Replacing Residues in a Nanobody Directed at a Phage DprA-like Protein

The target is DprA-like DNA processing chain A from Gordonia phage Orchid: MKKILVTGSRNWTSSTLIYSAITDCIDVSKPLDYLIIEGENPRGADIIARGIAWGLGIPVLGVRAEWEKYGNRAGMIRNLAMIEMKPDIVLAFPLEDSRGTIHCMNAARKAGIQVIDYGPWPHTHGMESLL

The starting nanobody, numbered sequentially along its chain, is: QVQLQESGGGLVQPGGSLRLSCAASGSISSEDLMGWYRQVPGKERELVATIVGEKISNFADSARGRFTISRGNAKNTVYLQMNNLKPEDTAVYYCWSFSVSPGYTFTWGQGTQVTVSS

A model of the two together, with the target as the first chain:
């Protein structure tokens, strides 16, 4: 089972790019060979990825941040928990103020996990790969 | 609220063609994901085709090369053109959509029967 982590801005609105990113990683005829992991944000990349996975028949594992328990650190703790599930690839959809998404991308890279950055040019794309 | 209505199903001979339509009531944008599933009685439902934007589409192996999916000019209608139909294409075909705005809504149609019989 190939595990695909989707992380991204809560302000992300393009279904087209998330759809293309997911379908590039899968055989759409074998949806049960895959698992989509996302952070259960009720807006943006997480919910869009869930909707796409539902339409494609791909199982979804949502990992909710525990804000009442961990406060401001809940998002980072949730991101590390997702990385500990050892996804095979991370599909990232950052925007300019996506500190949580950038944290998740960096944690994945430190764990040796492939990260594909779909952020808009010239703000994020390329700069991360040069550093 | 978005409602989906399928049409264009029916009885057709092997090797024939049908065009299914799925009309959405309400606002649908080019960022909305739409597609078709089919279900043979007694079997799991199967993805047939998906579309987002104008032409970004994918097909299940059983459909690839024989079926095409497209959106109408107003973007509120999706078509499934089915060519070279075979008896194993006999199923109820369901339209579905996922809308980002407003409120991240997933919707199913009622289904339309396609029967391919010699």
């Amino acid at each position: 089972m190939k595990k695909i982590l989707v992380t991204g801005s809560r302000n992300w609105t393009s279904s087209t790019l998330i759809y293309s990113a997911i379908t590039d990683c899968i055989d759409v005829s074998k949806p049960l060979d895959y698992l989509i992991i996302e952070g259960e944000n009720p807006r943006g990349a997480d919910i869009i990825a869930r909707g796409i996975a539902w339409g494609l028949g791909i199982p979804v594992l949502g990992v909710r941040a525990e804000w009442e328990k961990y406060g401001n650190r809940a998002g980072m703790i949730r991101n590390l928990a997702m990385i500990e599930m050892k996804p095979d690839i991370v599909l990232a959809f950052p925007l300019e103020d996506s500190r949580g998404t950038i944290h998740c991308m960096n944690a994945a890279r430190k764990a040796g996990i492939q990260v594909i950055d779909y952020g808009p040019w010239p703000h994020t794309h390329g700069m991360e790969s040069l550093l | 609220q978005v409602q989906l209505q399928e049409s264009g199903g029916g009885l057709v001979q092997p090797g024939g063609s049908l065009r299914l339509s799925c009309a959405a009531s309400g606002s649908i944008s080019s960022e909305d994901l739409m597609g078709w599933y089919r279900q043979v009685p007694g079997k799991e439902r199967e993805l047939v085709a998906t579309i987002v934007g104008e032409k970004i589409s994918n097909f299940a192996d059983s459909a690839r090369g024989r079926f095409t999916i497209s959106r109408g000019n107003a973007k509120n209608t999706v078509y499934l053109q089915m060519n070279n139909l075979k008896p194993e294409d006999t199923a109820v075909y369901y339209c579905w959509s996922f809308s980002v705005s407003p409120g991240y809504t997933f919707t199913w149609g009622q289904g339309t029967q396609v029967t391919v019989s010699s």

All structures and binding changes here are computed by a model that predicts and rates each complex, and none is measured.

The first mutant carries Y104G, in CDR3 of the binder. The ring of Y104 lies against target residues R43, I47 and I48, and the side chain forms a hydrogen bond with the backbone of target G44. By the model's reckoning, the mutant is a far weaker binder than the starting design, which remains the template for further changes. No reliable binding arrangement emerges. Glycine gives up both the ring and the hydroxyl and makes the loop more flexible, so any of these changes could be responsible.

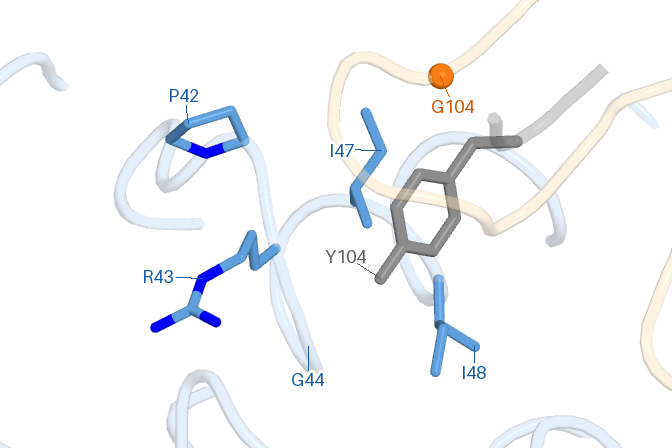
Y104G near target R43, G44, I47 and I48, with the old side chain in gray, the replacement in orange and the target's residues in blue. Dashes in these pictures mark polar contacts in a single prediction; the description keeps to bonds found in a majority of the models.

The replacement L33R falls in CDR1, where the binder's leucine rests against target Y19 and I52. Grafting it onto the template is predicted to loosen the grip on the target greatly, and it is discarded. The model cannot place this mutant with confidence. A long, charged side chain is probably hard to accommodate in the space between these largely nonpolar neighbors.

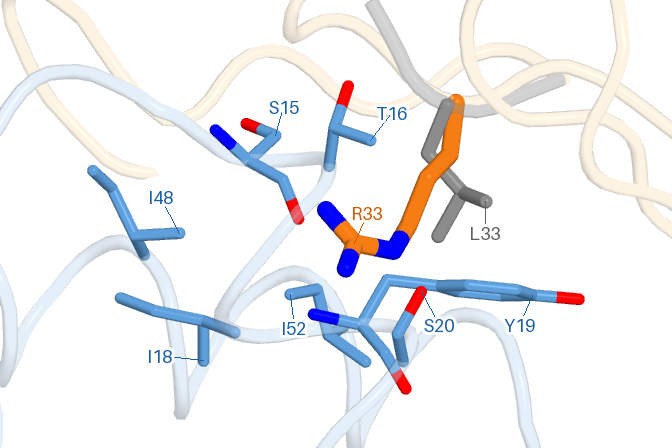
L33R laid onto the template's pose, near target Y19, I48 and I52.

In CDR2, I56N changes a binder residue whose only partner is target Y19. The resulting nanobody is predicted to bind more tightly than the template. Asparagine keeps the contact with Y19 and adds a hydrogen bond to target S20. Elsewhere, binder N58 gains a hydrogen bond to target T23, while binder L47 loses touch with target L56. The likely advantage is that an amide can both lie against a ring and pair with a nearby hydroxyl, which isoleucine cannot. This mutant becomes the template.

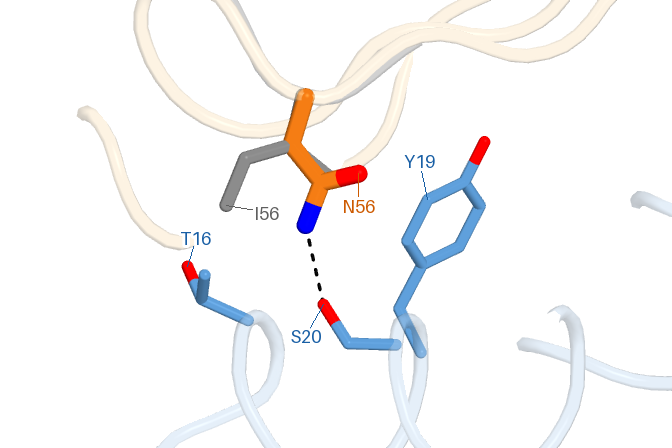
I56N beside target T16, Y19 and S20.

V100P alters a CDR3 valine that touches target I48. In this mutant, the modelled association with the target is much weaker than in the template, so valine stays. Proline still reaches I48, but binder Y104 no longer does, and the hydrogen bond from binder N58 to target T23 disappears. New contacts from binder Y37 to the backbone of target W54 and from binder L47 to target L56 do not compensate. Valine may supply a shape that supports the surrounding loop, which proline, with its constrained backbone, does not reproduce.

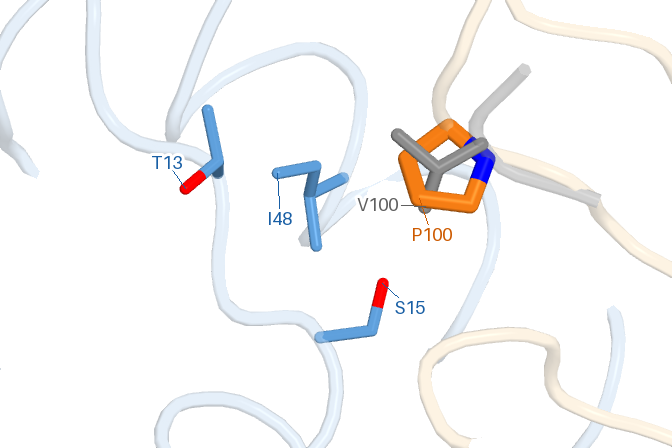
V100P with target T13, S15 and I48.

Y104F removes only the hydroxyl from the binder tyrosine that lies on target R43, I47 and I48 and bonds to the backbone of G44. In terms of predicted binding, this makes the mutant far inferior to the template, and it is not kept. The phenylalanine ring retains the same packing partners, and only the hydrogen bond to G44 is lost. The comparison suggests that this bond is an important anchor, and that its absence also contributes to the result with glycine.

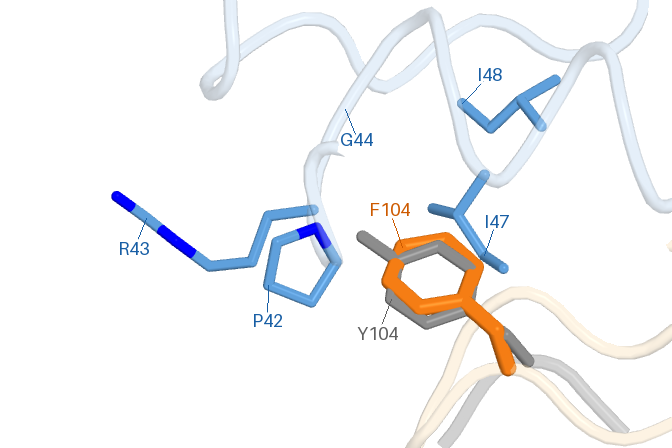
Y104F with target R43, G44, I47 and I48.

N58S shortens a CDR2 residue that forms hydrogen bonds with target Y19 and T23 and rests against T23 and V28. If the binder takes on this replacement, its engagement with the target is expected to be impaired, so the template is unchanged. Serine still bonds to Y19 and touches V28, but it falls short of T23. Binder N56 also loses its bond to target S20, and binder Y37 shifts from target G55 toward W54, along with other small rearrangements. The position appears to need enough length to reach T23.

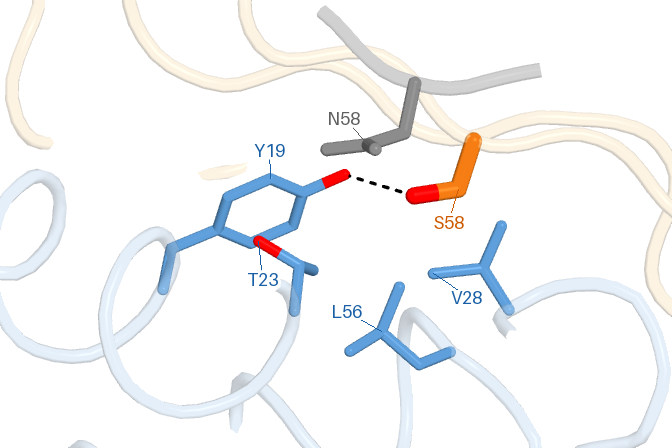
N58S among target Y19, T23, V28 and L56.

S99F puts a large aromatic group in place of a CDR3 serine that has no lasting contact with the target. The model judges this mutant a stronger binder than the template. Phenylalanine makes no lasting contact either. Binder E31 gains a hydrogen bond to target S15, and binder N58 loses the one to target T23. These contacts do not clearly explain the gain, although an indirect effect on the shape of the loop is possible. The template now carries I56N+S99F.

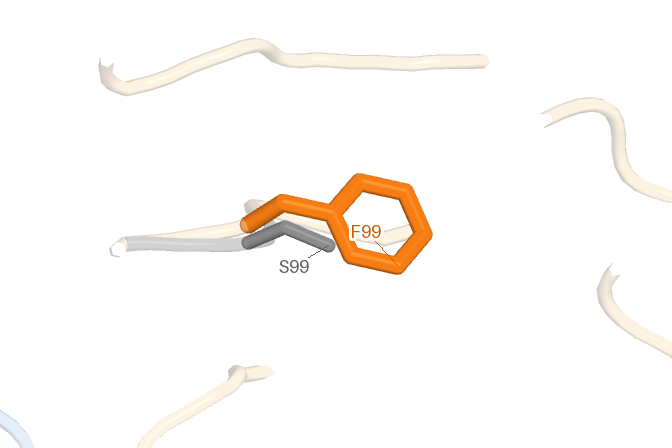
S99F, with no target residue close enough to be drawn.

S57A removes a hydroxyl from a CDR2 residue that only grazes target Y19. Introducing it leaves the predicted grip on the target about the same. Alanine brushes Y19 just as lightly, which suggests that the hydroxyl contributes little to the interface. With nothing gained, the template keeps its serine.

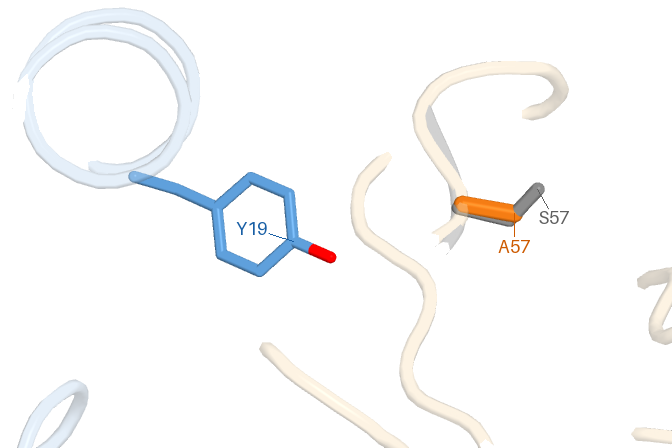
S57A next to target Y19.

With W96Y, one aromatic residue replaces another in CDR3, where the binder's tryptophan covers target G55. The resulting nanobody is computed to bind about as tightly as the template. Tyrosine still covers G55 and adds a hydrogen bond to its backbone. Either ring seems adequate for the flat surface that glycine leaves on a helix, and the extra bond may merely offset the smaller ring or the cost of shedding water. Tryptophan is retained.

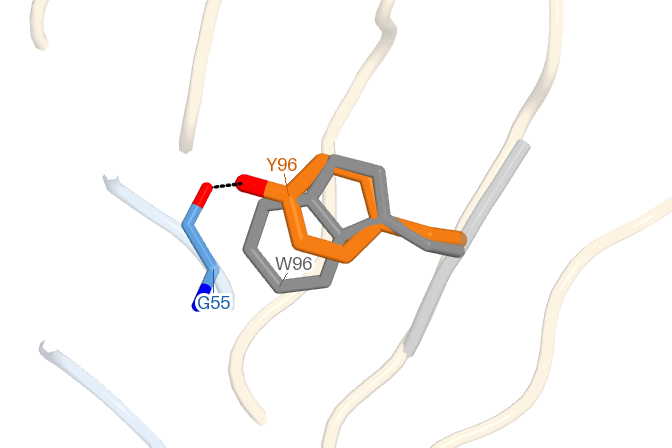
W96Y over target G55.

F106L concerns a CDR3 phenylalanine that lies across target W54 and G55. The predicted interaction in this mutant is much weaker than in the template, and the replacement is dropped. Leucine touches W54 but no longer G55. Binder L47 regains target L56, but in CDR2 the hydrogen bonds from T50 and the backbone of N58 to target Y19 are lost, as is that from N56 to target S20. Phenylalanine probably fits this patch closely enough to help seat the whole nanobody, and hydrophobicity alone does not substitute for that fit.

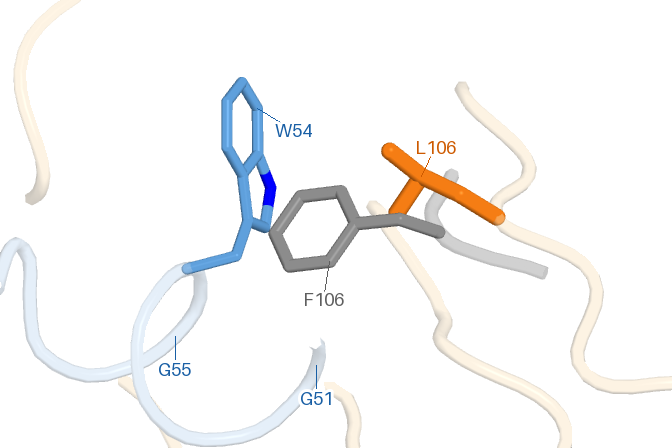
F106L with target G51, W54 and G55.

E31H changes a CDR1 glutamate that rests on target S14 and forms hydrogen bonds with the side chains and backbones of S15 and T16. As a binder of the target, the mutant is predicted to be far inferior to the template, so glutamate stays. Only the bond from the binder's own backbone to S15 survives, and binder F98 loses contact with target I48. Target S15 and T16 lie at the start of a helix, where exposed backbone NH groups favor a negatively charged acceptor. A carboxylate can cap such a site, and histidine is presumably a poor substitute in both charge and geometry.

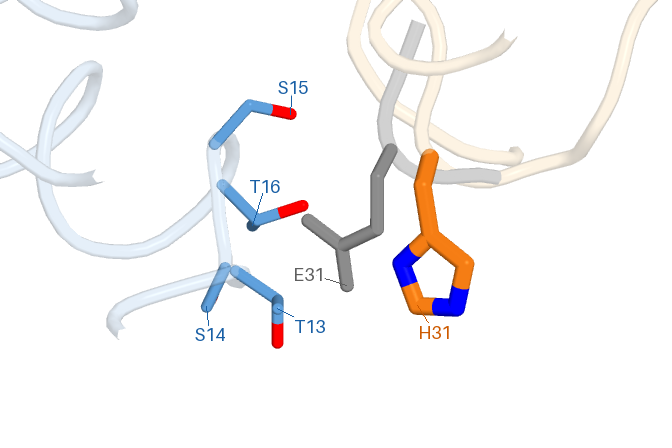
E31H beside target S14, S15 and T16.

F106W enlarges the binder ring that spans target W54 and G55. With this replacement, engagement with the target is expected to be severely impaired, and the template stands. Tryptophan touches target I47, R50, G51 and W54 but leaves G55, while the backbones of binder N58 and D61 lose their hydrogen bonds to target Y19 and S29, respectively. A broader footprint therefore need not be a better one. Leucine and tryptophan both give up G55 and disturb distant bonds, which points to a specific preference for the shape of phenylalanine.

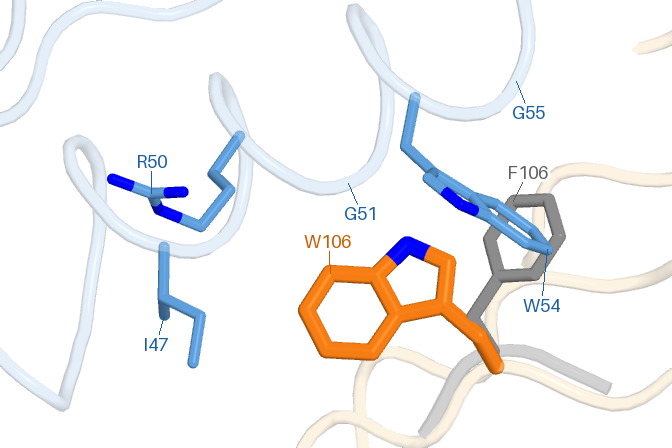
F106W with target I47, R50, G51, W54 and G55.

L33Y places an aromatic ring where the binder's leucine meets target Y19 and I52. By the model's estimate, this mutant is a far weaker binder than the template, and it is set aside. As with arginine, no dependable arrangement of the complex is found. Since tyrosine is uncharged, excess bulk is the simplest explanation common to both.

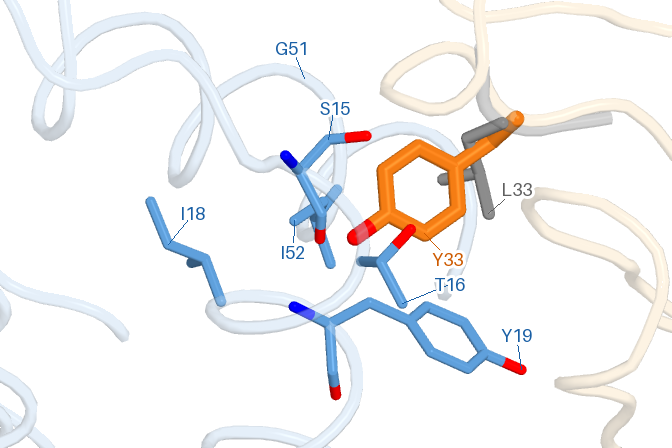
L33Y laid onto the template's pose, near target Y19, G51 and I52.

V100A trims the CDR3 side chain that touches target I48. Making this replacement in the template greatly loosens the modelled grip, so it is not carried forward. Alanine loses I48 and only skims target S15. Hydrogen bonds also vanish between binder E31 and target S15, binder T50 and target Y19, and binder N56 and target S20. Proline keeps the I48 contact and also fares badly, so that contact alone is not enough. The branched shape of valine probably helps hold its neighbors in position.

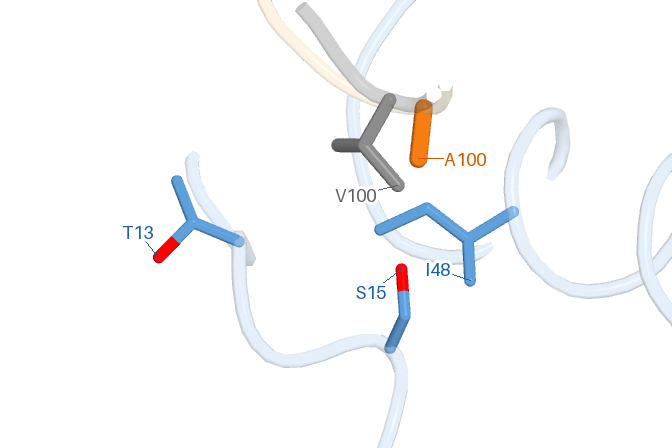
V100A with target T13, S15 and I48.

N58R lengthens the CDR2 residue that, in the present template, bonds to target Y19 and rests against T23 and V28. The resulting nanobody is predicted to be a tighter binder than the template. Arginine lies along Y19, T23 and V28, keeps the bond from its backbone to Y19, forms a hydrogen bond with T23 and reaches target D24 to make a salt bridge. Binder T50 loses contact with target L56. In keeping with the serine result, reach appears to matter here: the long stalk supplies packing and delivers a positive charge to an acidic partner. The template becomes I56N+S99F+N58R.

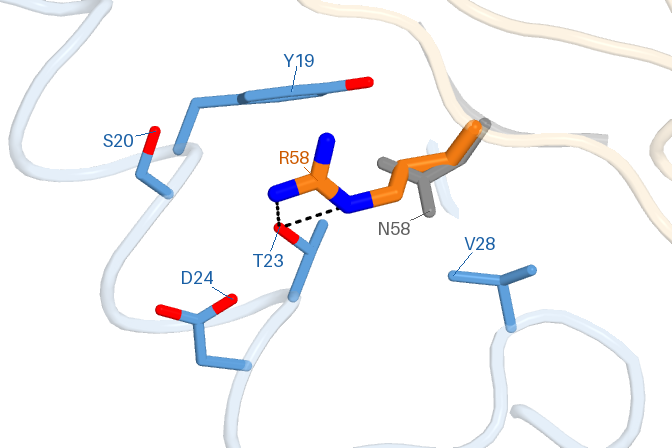
N58R with target Y19, T23, D24 and V28.

L33V shortens the CDR1 leucine that sits against target Y19 and I52. In this mutant, the computed association with the target is stronger than in the template. Valine keeps Y19 but gives up I52, and binder T50 now bonds to target Y19 through its backbone instead of its side chain. Taken with the arginine and tyrosine results, this suggests a crowded site where a smaller nonpolar residue lets the surfaces settle together more easily. The replacement is kept.

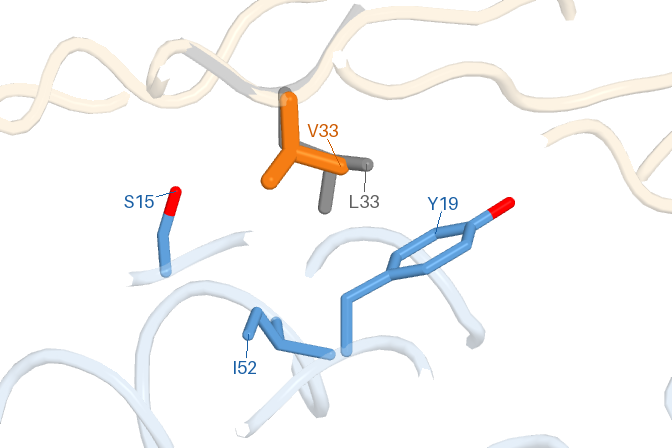
L33V near target S15, Y19 and I52.

The best design overall is L33V+I56N+N58R+S99F, which has a confidently modelled interface and is predicted to bind far better than the starting nanobody. Its sequence is: QVQLQESGGGLVQPGGSLRLSCAASGSISSEDVMGWYRQVPGKERELVATIVGEKNSRFADSARGRFTISRGNAKNTVYLQMNNLKPEDTAVYYCWSFFVSPGYTFTWGQGTQVTVSS

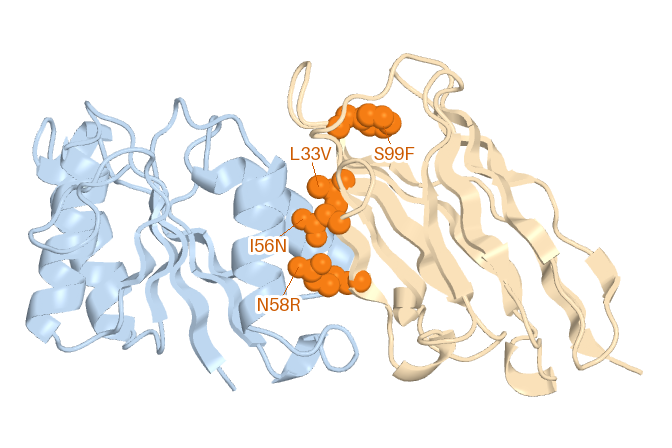
The whole final complex, with the target in pale blue, the binder in pale orange and the side chains that differ from the start as orange spheres.

The predictions favor a binder that covers the target's helical surface around Y19 and from I47 to G55, with polar anchors at the edges. They favor glutamate at binder position 31 to cap target S15 and T16, tyrosine at 104 to pack on I47 and I48 and bond to G44, and phenylalanine at 106 to span W54 and G55. Around target Y19, they favor a compact nonpolar residue at binder position 33, an amide at 56 to reach target S20, and arginine at 58 to reach target T23 and D24. Valine at 100 and phenylalanine at 99 are also preferred, perhaps as supports for the loop, since neither is a steady contact in the final complex. Binder Y37, T50, V52, D61 and F98 complete the interface but are untested.

Position 96 tolerates either tryptophan or tyrosine, and position 57 either serine or alanine. The changes the predictions disfavor are added bulk at 33, a shorter side chain at 58, proline or alanine at 100, a smaller or larger residue at 106, and loss of the carboxylate at 31 or the hydroxyl at 104.